# Replacements in a nanobody modelled against a YtfJ family protein

The target, a bacterial YtfJ family protein: MKHLVLTLALLPTLALAHNIKESAQVPLVNISDKGELVLKEKEISYQPWQSKVLAGKVFLIQHIAGRSSAKELNAPMIEAIKAAKLPHDKYQTVTIINSNDAIWGTSGFVKSSAEDSKKEFPWSAMVLDAKGMARNAWDLAPESSAIILLDKEGKVLFAKDGQLDANNIATVMGLIKSHL

The starting nanobody: QVQLVESGGGLVQAGGSLRLACIASGRTLSKYYMAWFRQAPGKEREFVAAIDKSGDYTYYGESVKGRFTISRDNAKNTVYLQMNRLKPEDTAVYFCAAIKDGWLNPGDNFKADFWGQGTQVTVSS

A model of the two together, with the target as the first chain:
Amino acid sequence: MKHLVLTLALLPTLALAHNIKESAQVPLVNISDKGELVLKEKEISYQPWQSKVLAGKVFLIQHIAGRSSAKELNAPMIEAIKAAKLPHDKYQTVTIINSNDAIWGTSGFVKSSAEDSKKEFPWSAMVLDAKGMARNAWDLAPESSAIILLDKEGKVLFAKDGQLDANNIATVMGLIKSHL
Amino acid sequence: QVQLVESGGGLVQAGGSLRLACIASGRTLSKYYMAWFRQAPGKEREFVAAIDKSGDYTYYGESVKGRFTISRDNAKNTVYLQMNRLKPEDTAVYFCAAIKDGWLNPGDNFKADFWGQGTQVTVSS
Repeated sequence: MKHLVLTLALLPTLALAHNIKESAQVPLVNISDKGELVLKEKEISYQPWQSKVLAGKVFLIQHIAGRSSAKELNAPMIEAIKAAKLPHDKYQTVTIINSNDAIWGTSGFVKSSAEDSKKEFPWSAMVLDAKGMARNAWDLAPESSAIILLDKEGKVLFAKDGQLDANNIATVMGLIKSHL
Repeated sequence: QVQLVESGGGLVQAGGSLRLACIASGRTLSKYYMAWFRQAPGKEREFVAAIDKSGDYTYYGESVKGRFTISRDNAKNTVYLQMNRLKPEDTAVYFCAAIKDGWLNPGDNFKADFWGQGTQVTVSS
């Protein structure tokens, strides 16, 4: 008897650097040091933020190490969002800044920059994460930037830890528009 | 366009002091994070100091920490660098830089939006 050995060709798979699964909720995280930036009468304060608030709209989460290189890494994704002029009642960008991952001695400057950005764009959702809670909960790479897209139920449509290329940006934009 | 002009450079003995100023024309500096860089002949440009838009936060390069002070007077549209206890190794051309987005990272090459022309500082032994 001849045994037919079926050799399965293993395609190289891209190792995921994160634990965020498509069609699931993101792992729960609470950020209270410092939390979400709140602008009231030209003054910034902070309130606790929880990932459970990521439902009811399409959310794009930008998680950024508090470094200029990490902020620039996905600037083209953010520019595409700005250009699309998406409806605020159906879409929200949430920026989580990991100041725990700032270069030593610069975390005050990162905080000041986040506060300036909130004052310039009061409608923006910004979270300052001084303890790296989101990075740890989501297994994100240090010194980097991640993009996570959620549907209205808070389920993951897209996640990438690292720089998005033009095809990634087009995919994200298509997913946003089809899920509004 | 912002045009930045440095002044206050010159020759000074080791242990001495100088105060550099950076004045802008055409735009209000209060909308920018400001930094000082320096470049000695044959060397790469080195970060010296940075200050946020309001002046609340400052950051210094390790070689100048405790000796140099960056400050700003937004009413005069001017940024200063007070340089104390100068050493021969501080000899360089000093450049003022304006940065729209102020995520400062001394380990990354700074991408300033505007640069001044520079002022020479020479510290004799």

The site comprises helical target residues S68, S69, K71, E72 and a stretch from G108 to E120, plus loop residues G66, R67 and I103 to T106. All three nanobody CDR loops reach it. Numbering runs sequentially along each chain, without an antibody scheme.

Structures and binding changes alike come from computer prediction rather than measurement. Each trial alters the template, the best design so far, and its replacements are kept only if the variant wins.

## Trial 1: Y57->W

Binder Y57, in CDR2, rests against target G108, F109 and S112. Which is predicted to bind more strongly, Y57->W or the template?

The template. The model cannot place the variant confidently, perhaps because the larger indole fits this helix surface poorly.

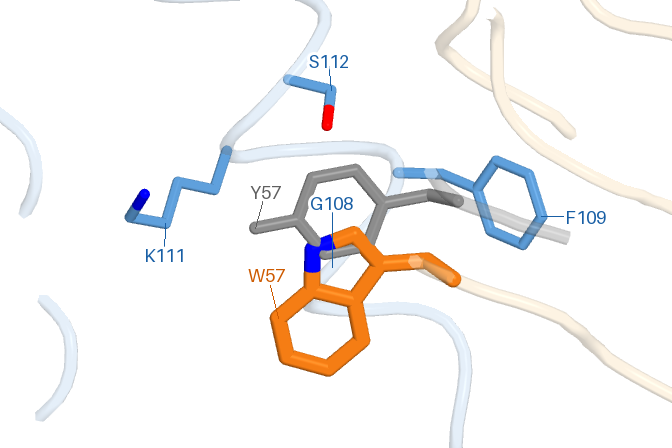
Y57->W beside target G108, F109, K111 and S112, with the old side chain gray, the new one orange and target residues blue. Dashes in these pictures mark polar contacts in a single prediction; some don't hold up in repeat predictions, and the text doesn't count them.

## Trial 2: D52->E

Binder D52, in CDR2, touches target F109 and hydrogen-bonds to S112. Would D52->E make predicted binding worse or better?

Worse, with no reliable pose. The charge is unchanged, so the extra methylene may make the side chain too long for this spot.

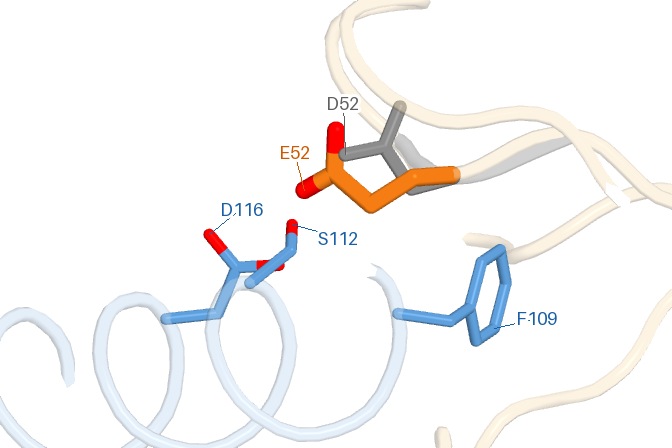
D52->E, overlaid on the earlier pose, near target F109, S112 and D116.

## Trial 3: Y57->F/D101->K/D108->T

Binder Y57 lies on the target helix around F109. In CDR3, D101 forms a salt bridge with target K71, and D108 grazes target S68 and S69. Is Y57->F/D101->K/D108->T predicted to be better, worse or the same?

Worse, and its placement is uncertain. A lysine facing target K71 could turn attraction into repulsion, though none of the three replacements is isolated.

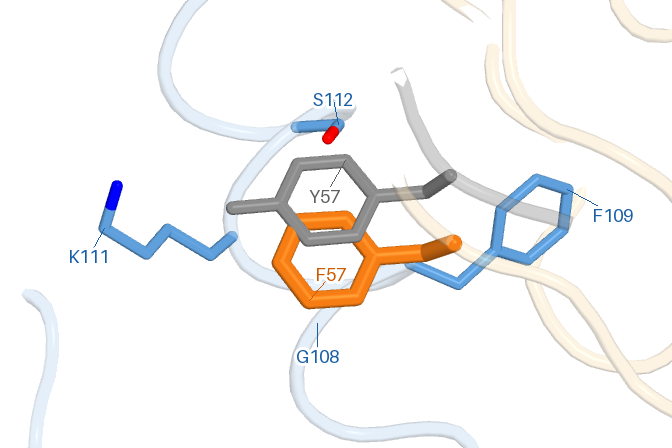
Y57->F near target G108, F109, K111 and S112.

## Trial 4: L104->I/N105->D

In CDR3, binder L104 contacts target F109, while N105 lies against target S68 and I103. Is L104->I/N105->D favourable for predicted binding?

Yes, and it becomes the template. Binder I104 keeps the F109 contact, although Y57 loses its own. D105 retains the old contacts, adds target R67 and hydrogen-bonds to the backbone of S68 and S69. A carboxylate suits the exposed amides at the start of a helix, which may explain the gain, but the isoleucine could also contribute.

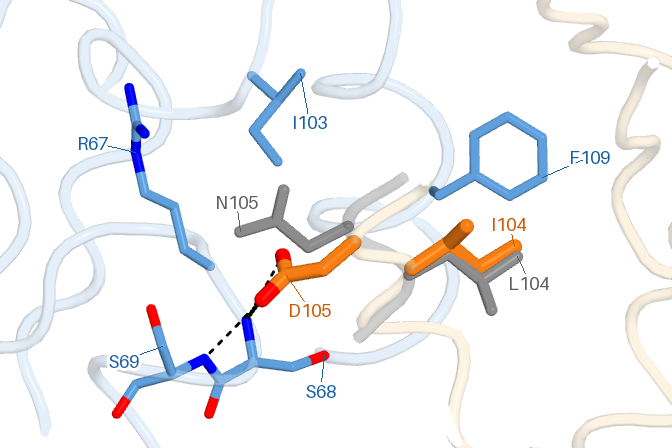
L104->I/N105->D with target R67, S68, S69, I103 and F109.

## Trial 5: D101->T

Binder D101 still pairs with target K71. Will D101->T let the modelled binder engage more strongly?

No, less strongly. T101 makes no lasting contact, and binder D105 loses its bond to the target S69 backbone. Binder Y57 regains target F109, and W103 trades packing on S68 for S113. Losing the charge pair probably outweighs this rearrangement.

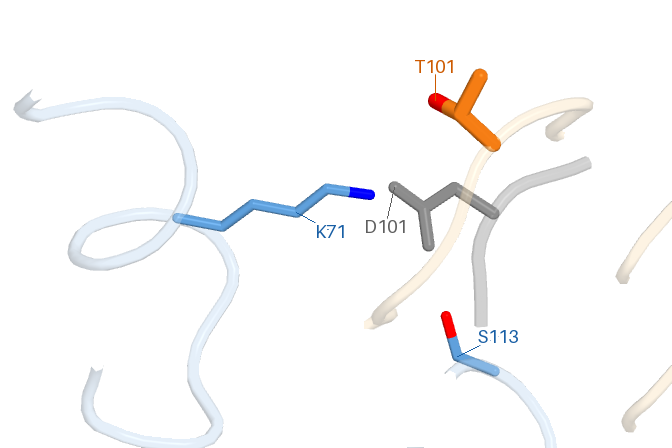
D101->T near target K71 and S113.

## Trial 6: K111->N

Binder K111, in CDR3, formed a salt bridge with target E72 in the starting design but has no consistent partner in the template. Is K111->N a predicted upgrade?

No, a large downgrade, without a dependable pose. The template's contacts do not explain this; lysine may help through longer-range attraction or loop shape.

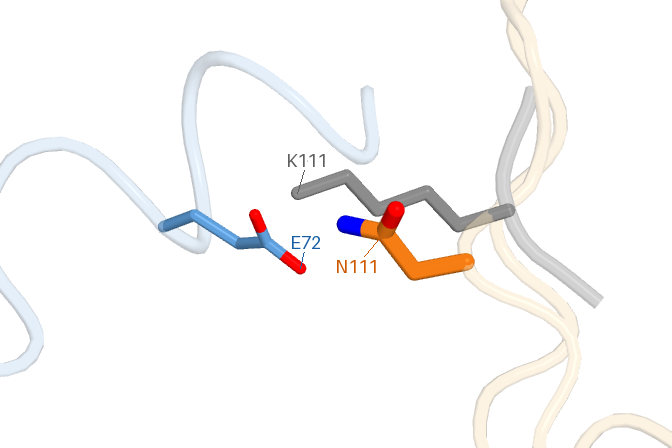
K111->N near target E72.

## Trial 7: D101->T/W103->F/K111->N

Binder W103, in CDR3, fills a pocket of target I64, G66, R67, S68, K71, I97 and V110, hydrogen-bonding to S113 and, through its backbone, S68. Binder D101 pairs with target K71, and K111 lacks a steady partner. Which should bind more strongly, D101->T/W103->F/K111->N or the template?

The template is predicted stronger. F103 occupies much the same pocket but lacks the S113 hydrogen bond, T101 loses the salt bridge, and N111 merely brushes target E72. Binder D108 gains a bond to target S69 as D105 loses one. The missing polar contacts may matter, yet the setback is smaller than for K111->N alone, so effects do not simply add.

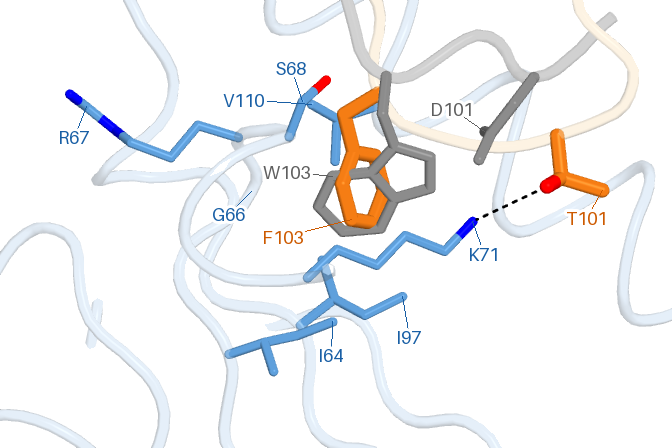
D101->T and W103->F with target I64, G66, R67, S68, K71, I97 and V110.

## Trial 8: W103->F/F110->Q

Binder W103 sits in its pocket, while F110, also in CDR3, makes no regular target contact. Would W103->F/F110->Q worsen or improve predicted binding?

It worsens it. Q110 gains a hydrogen bond to target S68, but F103, though well packed, loses the tryptophan's bonds to S68 and S113. Binder Y33 also loses its bond to the target S113 backbone. These losses may dominate, although the pairing leaves the cause open.

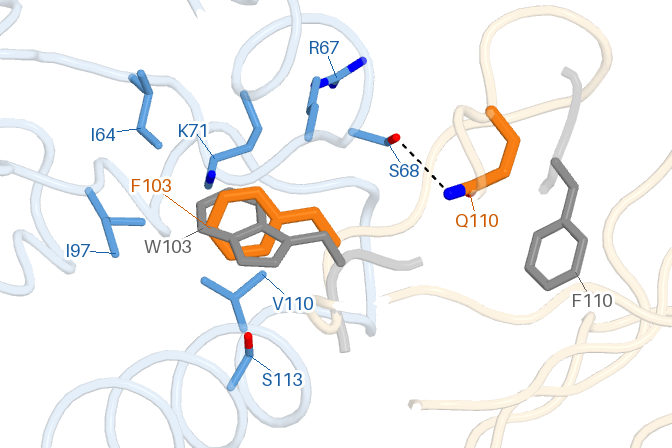
W103->F/F110->Q with target I64, R67, S68, K71, I97, V110 and S113.

## Trial 9: Y33->K/W103->A

Binder Y33, in CDR1, lies against target F109 and S112 and hydrogen-bonds to D116 and the backbone of S112 and S113. Binder W103 fills the pocket. Does Y33->K/W103->A come out better, worse or the same in the prediction?

Far worse, with no trustworthy pose. Alanine probably leaves the pocket empty, and lysine cannot reproduce tyrosine's flat ring and hydroxyl. Either could be responsible.

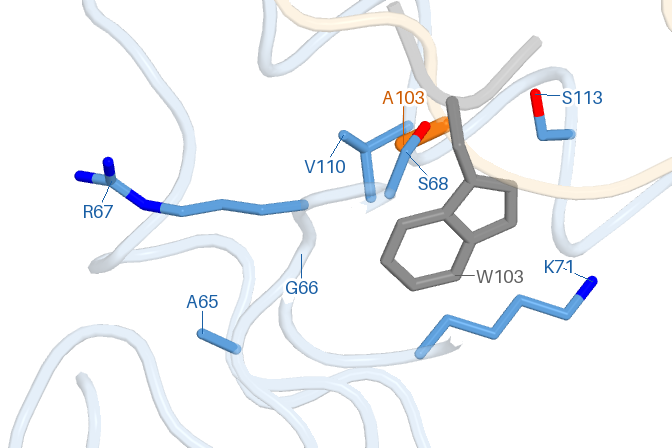
W103->A among target A65, G66, R67, S68, K71, V110 and S113.

## Trial 10: P106->V

Binder P106, in CDR3, only skims target I103 and T106. Does the model find P106->V favourable?

No, unfavourable. V106 still skims target I103, while binder Y57 gains F109 and D105 adds a bond to S69. These contacts do not account for the decline; proline's rigidity may support this version of the loop.

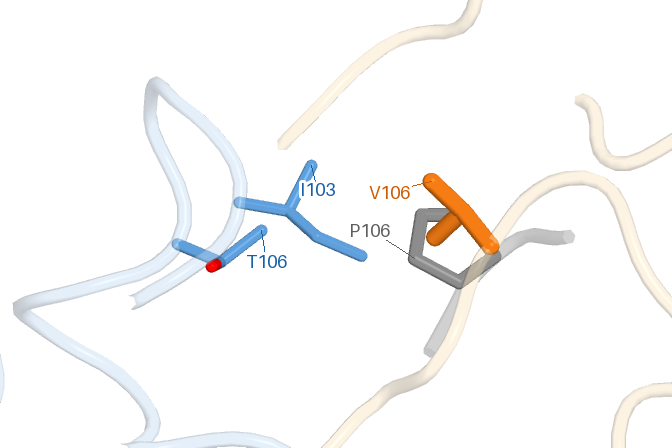
P106->V near target I103 and T106.

## Trial 11: P106->T/K111->N

Binder P106 lightly touches target I103 and T106, and K111 has no stable contact. Is P106->T/K111->N expected to engage the target more strongly?

No, far less strongly, and the pose is unresolved. K111->N was already damaging alone, so this says little about threonine.

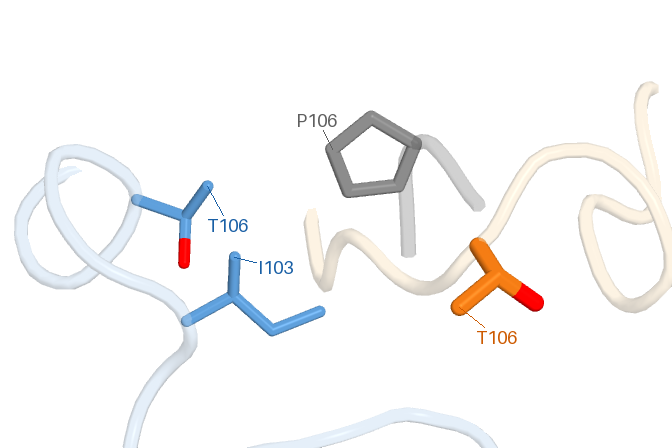
P106->T, superimposed on the earlier pose, near target I103 and T106.

## Trial 12: P106->T

Here only binder P106 changes, at its light contact with target I103 and T106. Is P106->T a computed upgrade?

No, a large downgrade, again without a convincing pose. So little contact is at stake that an effect on this template's CDR3 shape seems the likelier cause.

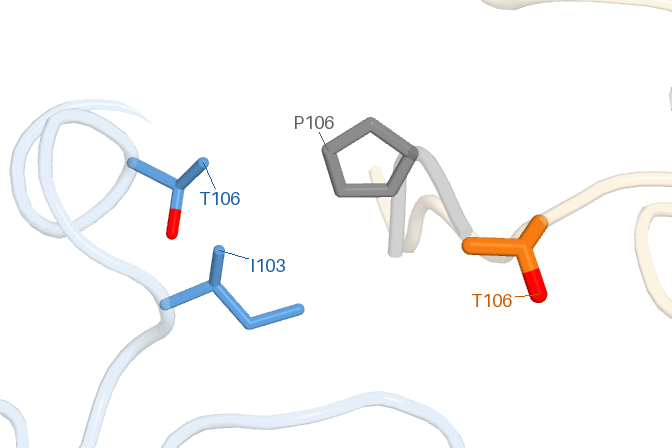
P106->T, laid onto the earlier pose, beside target I103 and T106.

## Trial 13: Y33->L

Binder Y33 combines packing on target F109 and S112 with hydrogen bonds to S112, S113 and D116. Which has the stronger predicted binding, Y33->L or the template?

The template, by far; the variant cannot be placed with confidence. Leucine offers neither an aromatic ring nor a hydroxyl, suggesting that hydrophobicity alone is insufficient here.

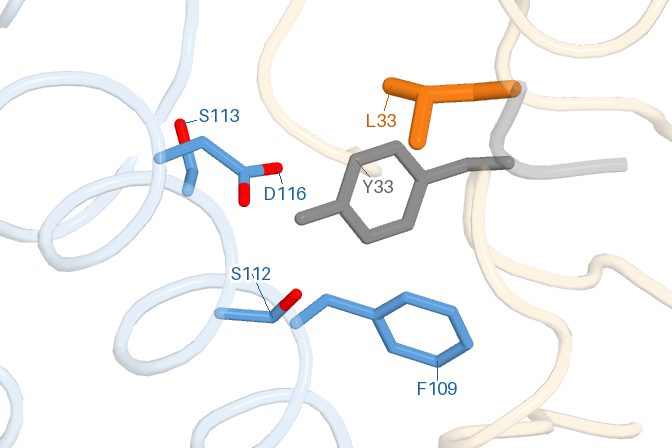
Y33->L near target F109, S112, S113 and D116.

## Trial 14: D105->Q

Binder D105 contacts target R67, S68 and I103 and bonds to the backbone of S68 and S69. Would D105->Q leave modelled binding worse or better?

Much worse, with no reliable pose. Glutamine is longer and neutral, probably a poor match for the helix start. Neutral asparagine did give a pose in the starting design, so length may matter alongside charge.

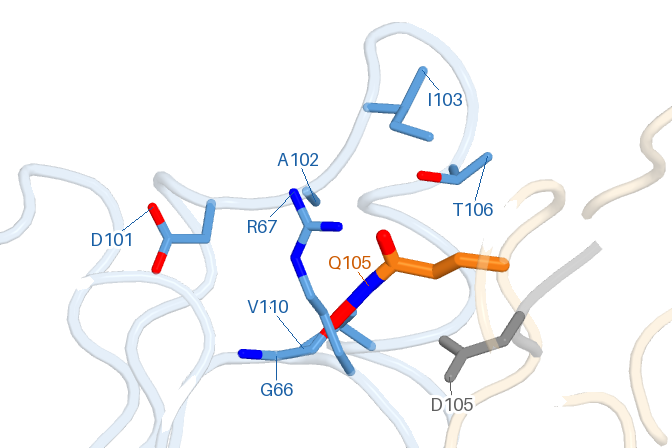
D105->Q near target G66, R67, A102, I103, T106 and V110.

## Trial 15: Y57->N

In this template, binder Y57 rests only on target G108. Is predicted binding with Y57->N better, worse or the same?

Far worse, and the placement is doubtful. That modest contact hardly explains the drop. Since tryptophan also fared poorly, tyrosine's particular size and shape may matter.

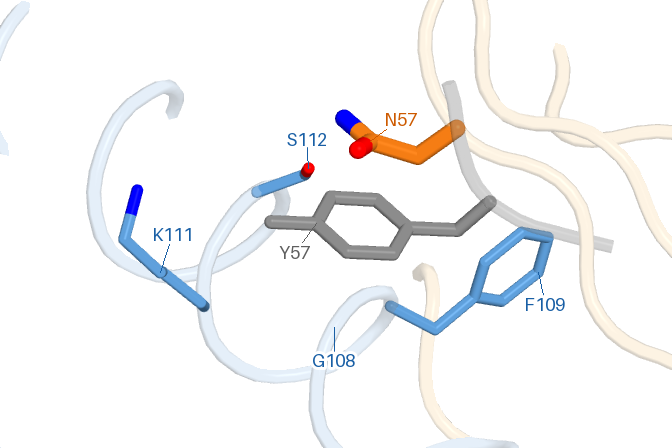
Y57->N beside target G108, F109, K111 and S112.

## Trial 16: D52->T/W103->L/P106->T

Binder D52 touches target F109 and bonds to S112, W103 fills the pocket and bonds to S68 and S113, and P106 grazes target I103 and T106. Is D52->T/W103->L/P106->T favourable in the prediction?

Yes, and all three enter the template. T52 keeps F109 but loses the S112 bond, while binder Y33 gains one there. L103 sits less deeply, against target R67, S68, K71, V110 and S113, and T106 brushes target I103. Binder I104 moves from target F109 to I103 and T106, and D105 loses R67 and its S68 backbone bond.

The contacts offer no simple explanation, and no replacement earns individual credit. Because P106->T alone was very harmful, its effect apparently depends on the accompanying changes, perhaps through a reseated CDR3.

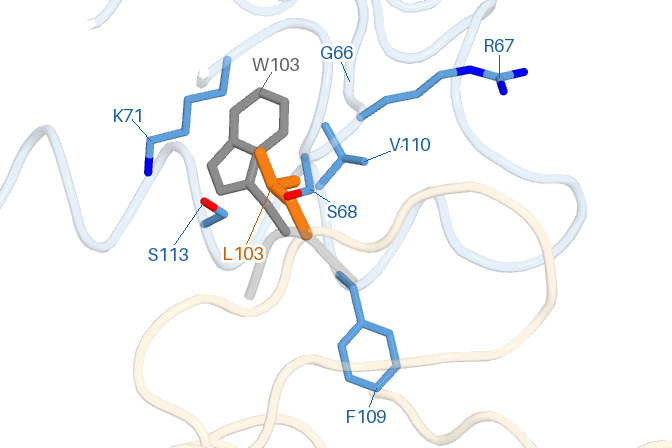
W103->L among target G66, R67, S68, K71, F109, V110 and S113.

## Trial 17: F110->Q

Binder F110 now lies against target F109. Will F110->Q give stronger predicted engagement?

Yes, and it joins the template. Q110 hydrogen-bonds to target S68, suggesting that an amide serves better here than a ring. Binder Y33 and Y59 gain bonds to the backbone of target S112 and W104, respectively, while binder I104 loses packing on target I103. The same replacement was part of a losing pair in trial 8, with different neighbours.

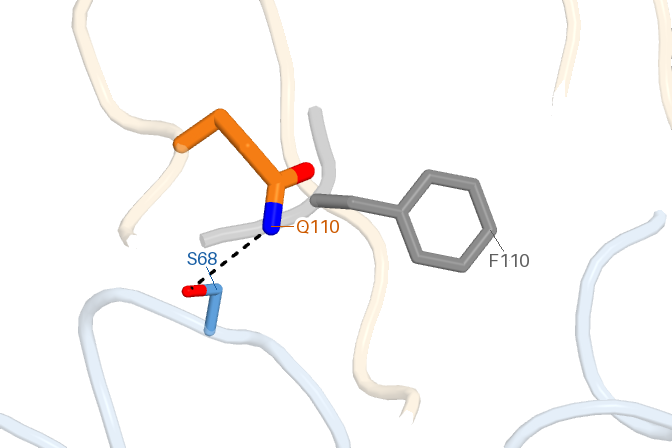
F110->Q near target S68, with the old binder overlaid on the new pose.

## Trial 18: Y57->S/L103->F

Binder Y57 contacts target F109, and L103 touches target G66, R67, S68, K71 and V110. Is Y57->S/L103->F a predicted upgrade?

No, a downgrade. F103 additionally reaches target I64, I97 and S113, but S57 makes no steady contact. Binder Y33 loses its packing and a hydrogen bond at target S112, and Y59 loses its bond to target W104. Fuller pocket packing may fail to offset these losses, though neither replacement is isolated.

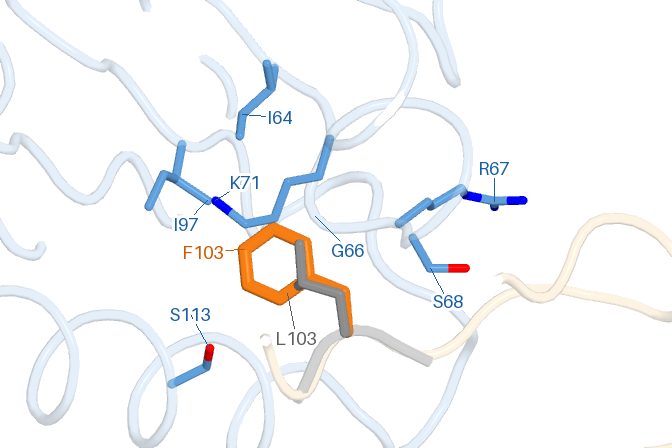
L103->F among target I64, G66, R67, S68, K71, I97 and S113.

## The best design and what the target wants

The best design comes from trial 17 and carries D52->T/W103->L/L104->I/N105->D/P106->T/F110->Q. It is predicted to bind far better than the starting nanobody, with moderate confidence in the modelled interface.

Its sequence: QVQLVESGGGLVQAGGSLRLACIASGRTLSKYYMAWFRQAPGKEREFVAAITKSGDYTYYGESVKGRFTISRDNAKNTVYLQMNRLKPEDTAVYFCAAIKDGLIDTGDNQKADFWGQGTQVTVSS

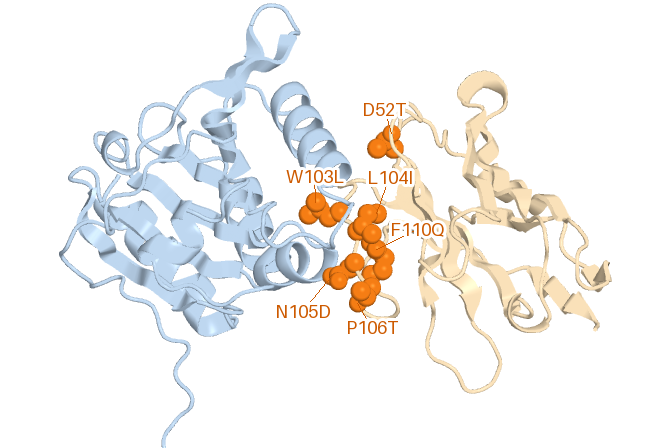
The final complex, with the target pale blue, the binder pale orange and side chains that differ from the start as orange spheres.

The predictions favor surrounding target F109 with binder Y33, A50, T52, Y57, Y59 and I104. Tyrosine looks especially valuable at binder 33, where it also bonds to target S112, S113 and D116, and at 57, where every variant lost. Binder 103 appears to need a substantial hydrophobic side chain for the pocket by target V110. Leucine serves in the best combination, while every variant containing phenylalanine there lost.

Around target S68 and S69, the predictions favor polar partners: a short carboxylate at binder 105, glutamine at 110 and a retained K111 beside target E72. Binder D101 and K53 supply opposite charges to target K71 and D116, respectively.

The models argue against lengthening binder 52 or 105, removing the charge at 101 or 111, and replacing the tyrosines at 33 and 57. They also discourage changing binder P106 in isolation, since threonine there appears in a winning design only alongside T52 and L103.